User: What chemical problem does this site pose for a binder?

Advisor: The target, a bacterial protein of the C_GCAxxG_C_C family, presents a helical stretch and nearby loop residues where prolines, methionines and leucines mingle with histidines and a glutamate. A binder has to cover the greasy parts without stranding the polar ones. All structures and binding effects here are computed predictions, not laboratory measurements.

User: Here is the target: MVKDHLAEANELFRSGLNCSQAIVAVFSEEHGFPAETALKIAYPFGRGMGGCGHTCGALTGAMMVIGMKYGTASQNETDKMKLAREKTRRLIEIFESEHGTTLCNDLTGFDQRKLNGPELMAMLPHFHNTCRKFLETVVTFLEEEL

And the starting 66-residue minibinder: MTERERLLAEIRRVAEQIRAMEERGDNDPEEEQRLYQELYNAMDVAFDMGDDVFMEGFRIVQKVFQ

The predicted pose of the binder on its target:
């Protein structure tokens, strides 16, 4: 059976991973990265970067996956560097076209910085259901472009 | 009592139990997990009932922890 990245990402997100972690978890190993390492790196990007409501975690997770596939540690790999940037720009353009913004606060309708612990827990069903379409956009992009 | 009224009362009851647990300062990890799961489940039902029910439930939680 073909792996259903979106279903798995949604399951992981609902289970307690943040949105950035959910994306890297479902793509990391097929791009040669250990899942545990990917989860640790992605962790601070949840709820729009440290809970600040900035860039959507689905997007930052997808950017990490682009880096796993096309990133370079060498200044001499100009073609890979250009491809990674072009894929990232295209992802952002698609996401903005579909959803109007990249910011977690705008996408969810709630200022992430103003949710205390119990309030965040009470809001999770809303986030788990609302953010599925953002996960879908980035998963679809990664499946088609990587 | 309507289904909506029962649900909102349940959300208040669970939120108040969480607040009481936190005020005691003796959080049992199993009790904490159970109460937060109960809150999640009730709010998830509220989400399925509609945006107005969900937001009313959320405002109840806000008031309890104000």
């Amino acid at each position: 059976m073909v792996k259903d990245h979106l279903a798995e990402a949604n399951e992981l997100f609902r289970s307690g991973l943040n949105c950035s972690q959910a994306i890297v978890a479902v793509f990391s190993e097929e791009h040669g990265f250990p899942a545990e390492t990917a989860l640790k790196i992605a962790y601070p990007f949840g709820r729009g970067m440290g809970g600040c409501g900035h860039t959507c975690g689905a997007l930052t997770g997808a950017m990490m996956v682009i880096g796993m596939k096309y990133g370079t540690a060498s200044q001499n790999e100009t073609d890979k560097m250009k491809l990674a940037r072009e894929k990232t720009r295209r992802l952002i353009e698609i996401f903005e076209s579909e959803h109007g913004t990249t910011l977690c606060n705008d996408l969810t309708g709630f200022d992430q910085r103003k949710l205390n612990g119990p309030e965040l827990m009470a809001m999770l069903p809303h986030f788990h259901n609302t953010c599925r379409k953002f996960l879908e956009t980035v998963v679809t992009f990664l499946e088609e472009e990587l | 009592m309507t289904e909506r009224e029962r649900l909102l009362a349940e959300i208040r009851r669970v939120a108040e139990q969480i607040r009481a647990m936190e005020e005691r300062g003796d959080n049992d990890p199993e009790e904490e997990q159970r109460l937060y799961q109960e809150l999640y489940n009730a709010m998830d039902v509220a989400f399925d009932m509609g945006d107005d029910v969900f937001m009313e439930g959320f405002r109840i939680v806000q008031k309890v922890f104000q």

If we make M21L and D44A in the binder, do we lose affinity?

Advisor: No, we are predicted to gain it. Binder position 21 has no steady target contact either way. A44 rests on target P125 as D44 did, while binder Y40 gains target M121 and binder F47 gains P125. Removing a charge beside a nonpolar ring plausibly helps, though neither mutation is tested alone. Both carry forward.

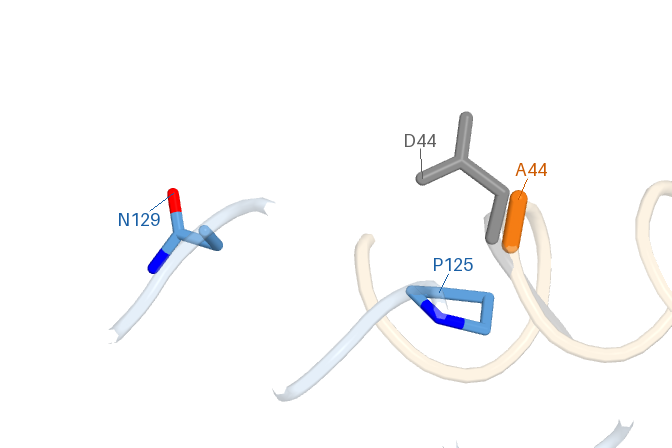
D44A near target P125 and N129, with the old side chain gray, the new one orange and target residues blue. These views use one predicted model apiece and draw its polar contacts as dashes; a bond that most other predictions lack is treated as absent in the text.

User: Sort R19K with A20E into one of three bins: stronger binder, weaker binder, or no change.

Advisor: No change is predicted. These helix 1 positions make no steady contact with the target, before or after. The best design so far stands.

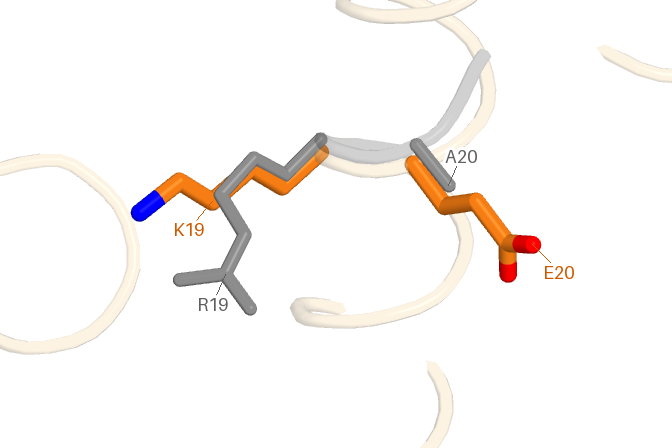
R19K and A20E, with no target residue close enough to draw.

User: Is the A42L variant a weaker or stronger partner?

Advisor: Apparently neither, by prediction. Position 42 is on helix 2, which faces the target, but neither alanine nor leucine engages it. The mutation is dropped.

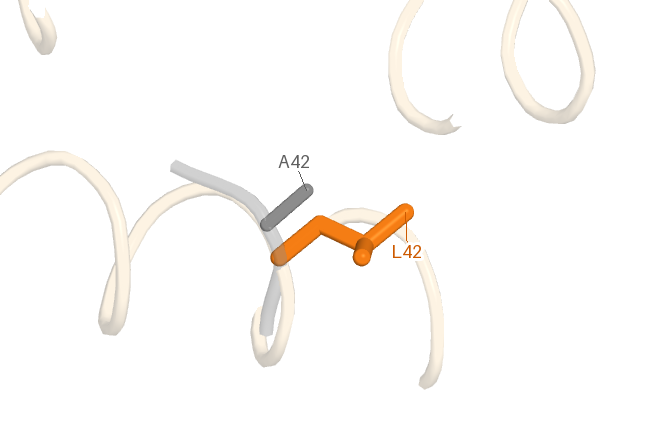
A42L, with no target residue close enough to draw.

User: Do Y36K and Y40N cost affinity?

Advisor: Yes, predicted affinity falls sharply. Binder Y36 covers target P118 and M121, while Y40 spans M121, L124, P125 and H128, hydrogen bonding to that histidine. Each replacement keeps only M121. Broad aromatic rings probably suit this surface better than slim or short polar chains.

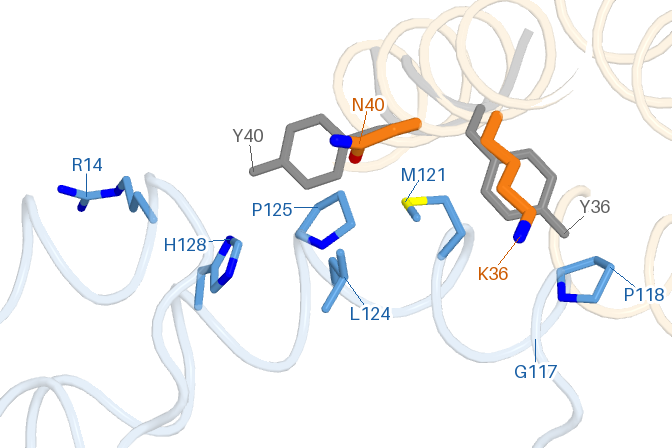
Y36K and Y40N beside target residues including P118, M121, P125 and H128.

User: Which bin for F58L with V61F?

Advisor: Weaker binder, by a large predicted margin. On helix 3, F58 reaches target L115, E119 and M123, but leucine retains only M123. F61 keeps target P118 and A122 and loses E119. A new ring at 61 does not seem to replace the one at 58.

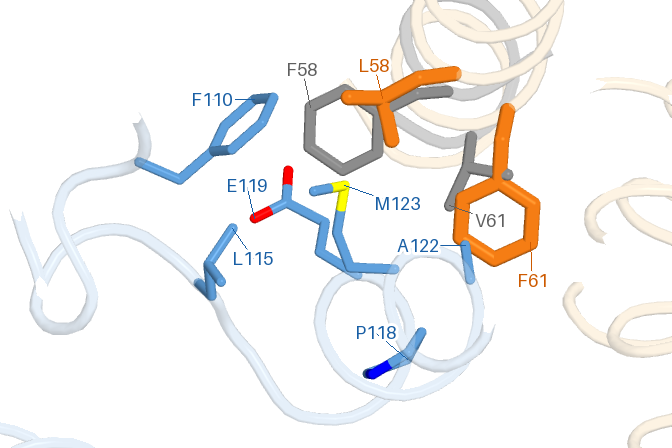
F58L and V61F near target L115, P118, E119, A122 and M123.

User: Is the F47I, F65D variant weaker or stronger?

Advisor: Neither, the predictions suggest. I47 holds target P125 and H126 but lets go of N129. D65 gives up target P118 and sits near the like-charged E119. Binder I18 picks up P118, which may compensate. Neither mutation is kept.

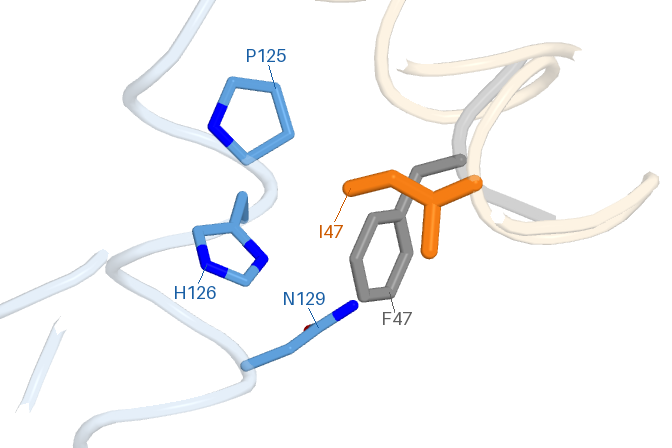
F47I beside target P125, H126 and N129.

User: If we make L39W and F47T, do we lose affinity?

Advisor: Yes, a large loss is predicted. W39 trades target M121 for P118, while binder Y36 and V61 lose P118, suggesting that the bulky ring crowds them. The small, polar T47 only grazes target P125, H126 and N129. Either could be responsible.

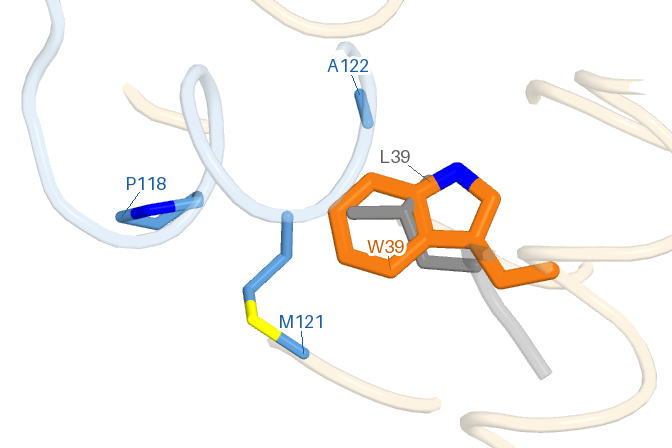
L39W beside target P118, M121 and A122.

User: Where does F47P with F65L fall?

Advisor: In the weaker bin, as modelled. P47 loses steady contact with target P125, H126 and N129, and proline may also disturb helix 2. L65 still meets target P118, so position 47 is the likelier cause.

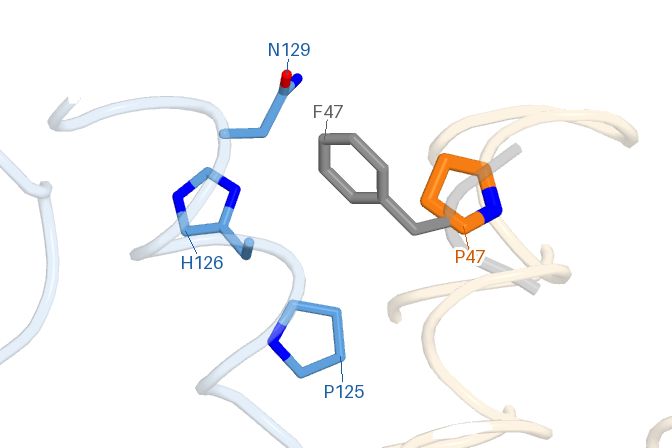
F47P near target P125, H126 and N129.

User: Do F47V and Q62R make a weaker or stronger partner?

Advisor: Apparently neither, in the model. Valine keeps the phenylalanine's target contacts. R62 adds a salt bridge to target E119 and a hydrogen bond to the backbone of K114, but binder Y40 loses M121 and V61 loses P118. The new polar bonds bring no net gain, and the pair is set aside.

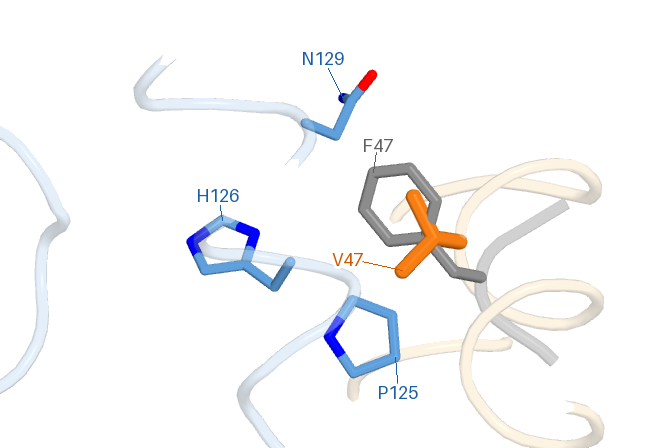
F47V beside target P125, H126 and N129.

User: Do we lose affinity with Y40M and F58N?

Advisor: Yes, the prediction is far worse, and the binder's placement becomes too uncertain to describe new contacts. Y40 covered the target from M121 to H128, and F58 covered L115, E119 and M123. Removing both rings probably leaves too little to anchor it.

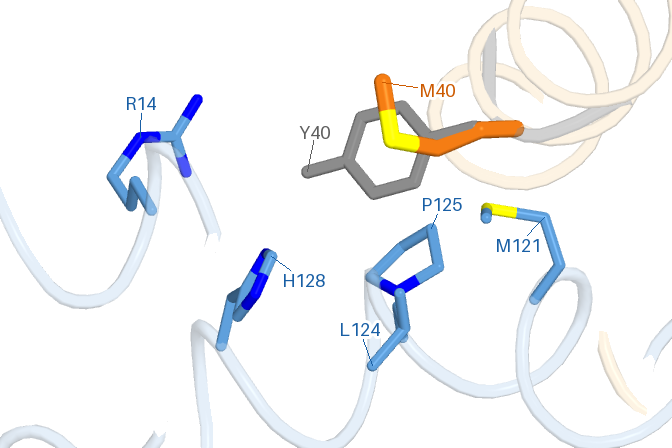
Y40M, laid onto the earlier design's pose, near target M121, L124, P125 and H128.

User: Which bin for F58I alone?

Advisor: Weaker binder, as predicted for this single mutation. Isoleucine touches target A122 and M123 but no longer L115 or E119, and binder M43 loses P125. Being hydrophobic seems insufficient here without phenylalanine's reach and flat face.

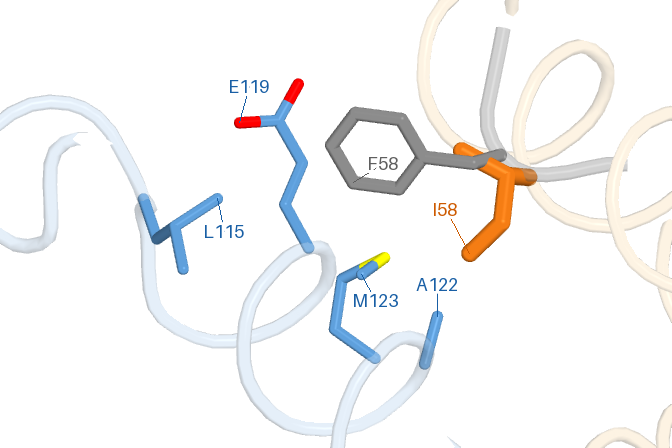
F58I near target L115, E119, A122 and M123.

User: Is the Q62L, F65W variant weaker or stronger?

Advisor: Much weaker, it appears from the prediction. L62 still meets target E119 and W65 still meets P118, while binder F47 loses P125. Leucine is a poor chemical match for a carboxylate, but the contacts do not explain so large a drop.

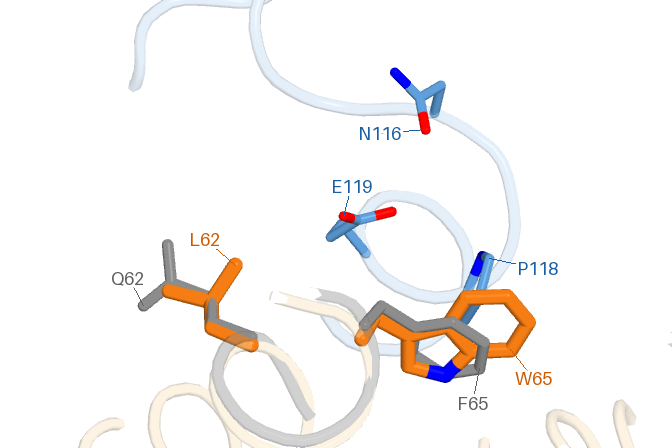
Q62L and F65W beside target N116, P118 and E119.

User: If we make M43S, do we lose affinity?

Advisor: No, predicted affinity rises. Serine touches target A122 and P125 just as methionine did. Binder F54 gains P125, although V61 loses A122. A smaller side chain may let the helices settle more comfortably against the target. M43S joins the best design so far.

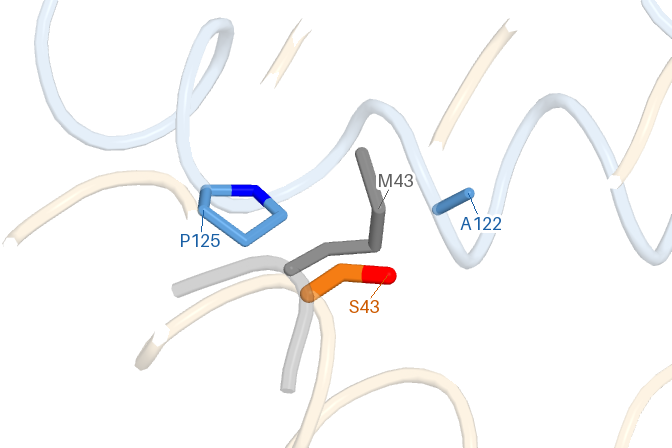
M43S beside target A122 and P125.

User: Sort Q17R with D48E.

Advisor: Weaker binder, in the predictions. Neither position has steady target contact before or after, so the interface offers no explanation.

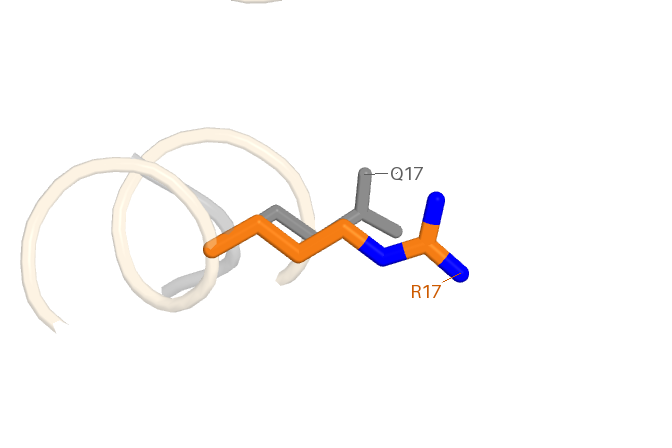
Q17R from the paired mutation, with no target residue close enough to draw.

User: Is Q17R by itself weaker or stronger?

Advisor: Neither, as modelled, and R17 again stays clear of the target. That points to D48E, or the combination, for the previous loss. Q17 stays.

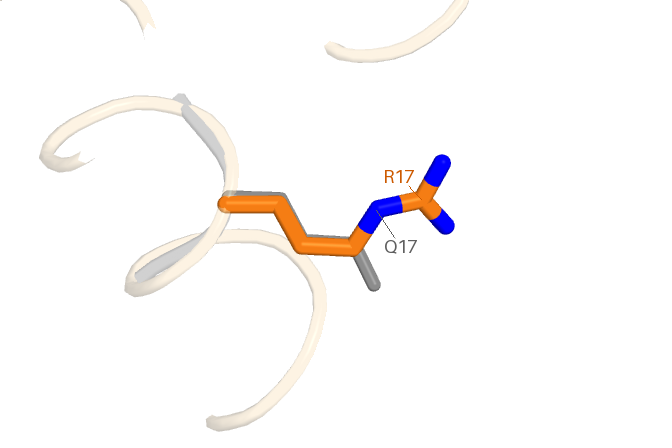
Q17R alone, with no target residue close enough to draw.

User: Do V45A and F54L cost affinity?

Advisor: No, a gain is predicted. Position 45 has no steady target contact. L54 releases target A122 but keeps M123, P125 and H126. Nearby, binder D51 gains a hydrogen bond to H126, M55 reaches M123, and F58 reaches target F110. Less bulk may let these neighbors approach, though the credit cannot be divided. Both mutations carry forward.

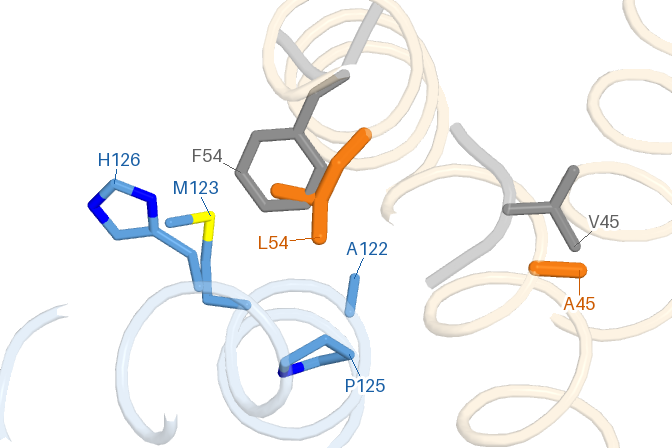
V45A and F54L, with target A122, M123, P125 and H126.

User: Which bin for Y40H with A44W?

Advisor: Weaker binder, by prediction. H40 keeps only target M121, giving up L124, P125 and H128. Where alanine just brushed P125, W44 reaches target R14, P125 and H128, but binder F47 loses H126 and M55 loses F110. The tryptophan apparently cannot stand in for the tyrosine, and may add crowding.

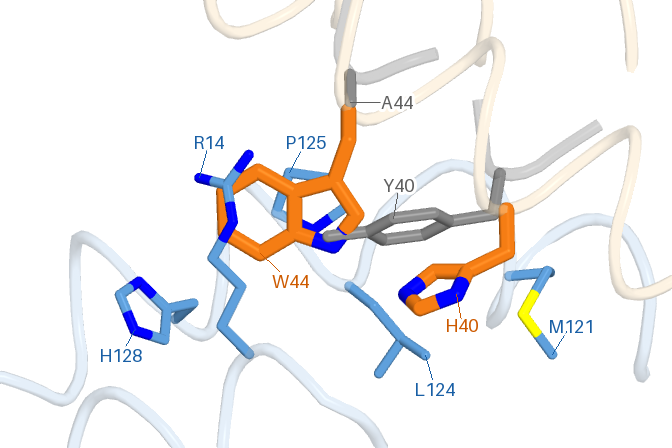
Y40H and A44W near target R14, M121, L124, P125 and H128.

User: Is the V61R variant weaker or stronger?

Advisor: Far weaker in the prediction, with no reliable binding arrangement. Valine sat against target P118 and E119. Arginine could in principle pair with that glutamate, but this spot probably lacks room for a long, charged chain.

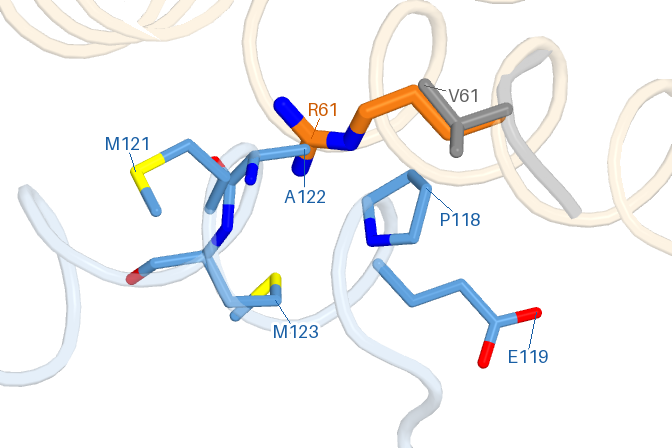
V61R, laid onto the earlier design's pose, near target P118, E119 and A122.

User: If we make L39F and F58L, do we lose affinity?

Advisor: Yes, predicted affinity falls steeply. F39 trades target P118 for A122, and L58 loses target F110, L115 and A122. Binder Y36 comes off G117 and P118, and D51 loses its bond to H126. New hydrogen bonds from binder Y40 to H128 and Q62 to E119 do not make up the difference.

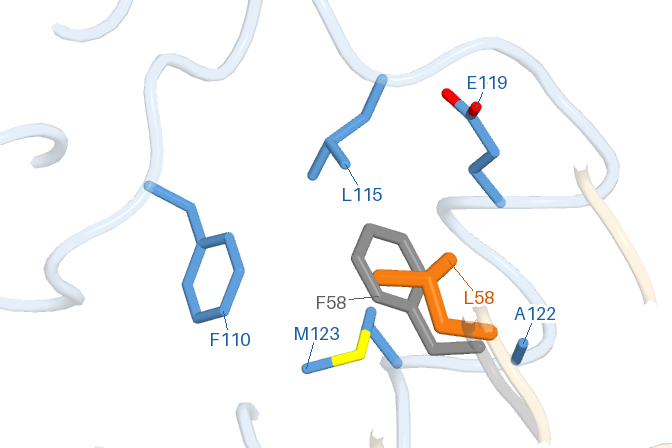
F58L near target F110, L115, E119, A122 and M123.

User: Which design is best overall, and what does this target want?

Advisor: The best carries M21L, M43S, D44A, V45A and F54L: MTERERLLAEIRRVAEQIRALEERGDNDPEEEQRLYQELYNASAAAFDMGDDVLMEGFRIVQKVFQ

It is predicted to bind far better than the start, with a confidently modelled interface.

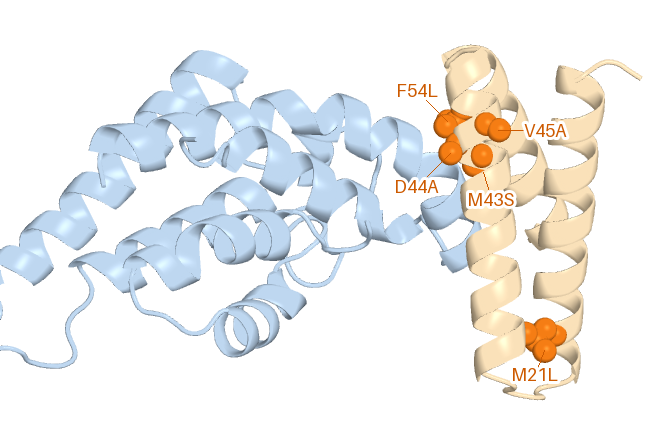
The final complex, with the target pale blue, the binder pale orange and side chains that differ from the start as orange spheres.

The predictions favor phenylalanine at binder position 58, reaching across target F110, L115, E119, A122 and M123. They also favor tyrosines at 36 and 40, covering the target from G117 to H128, though these are only changed in paired mutations. Compact hydrophobic residues suit 39 and 61 beside target P118.

Around target A122 and P125, less bulk or charge is favored: serine at binder 43 and, with evidence only from pairs, alanine at 44 and leucine at 54. Position 47 appears to accept phenylalanine, isoleucine or valine, while binder D51 and Q62 offer polar partners to target H126 and E119.

The predictions argue against replacing the rings at 36, 40 and 58, enlarging 39 or 61, putting proline at 47, or counting on an extra salt bridge or hydrogen bond to make up for lost packing.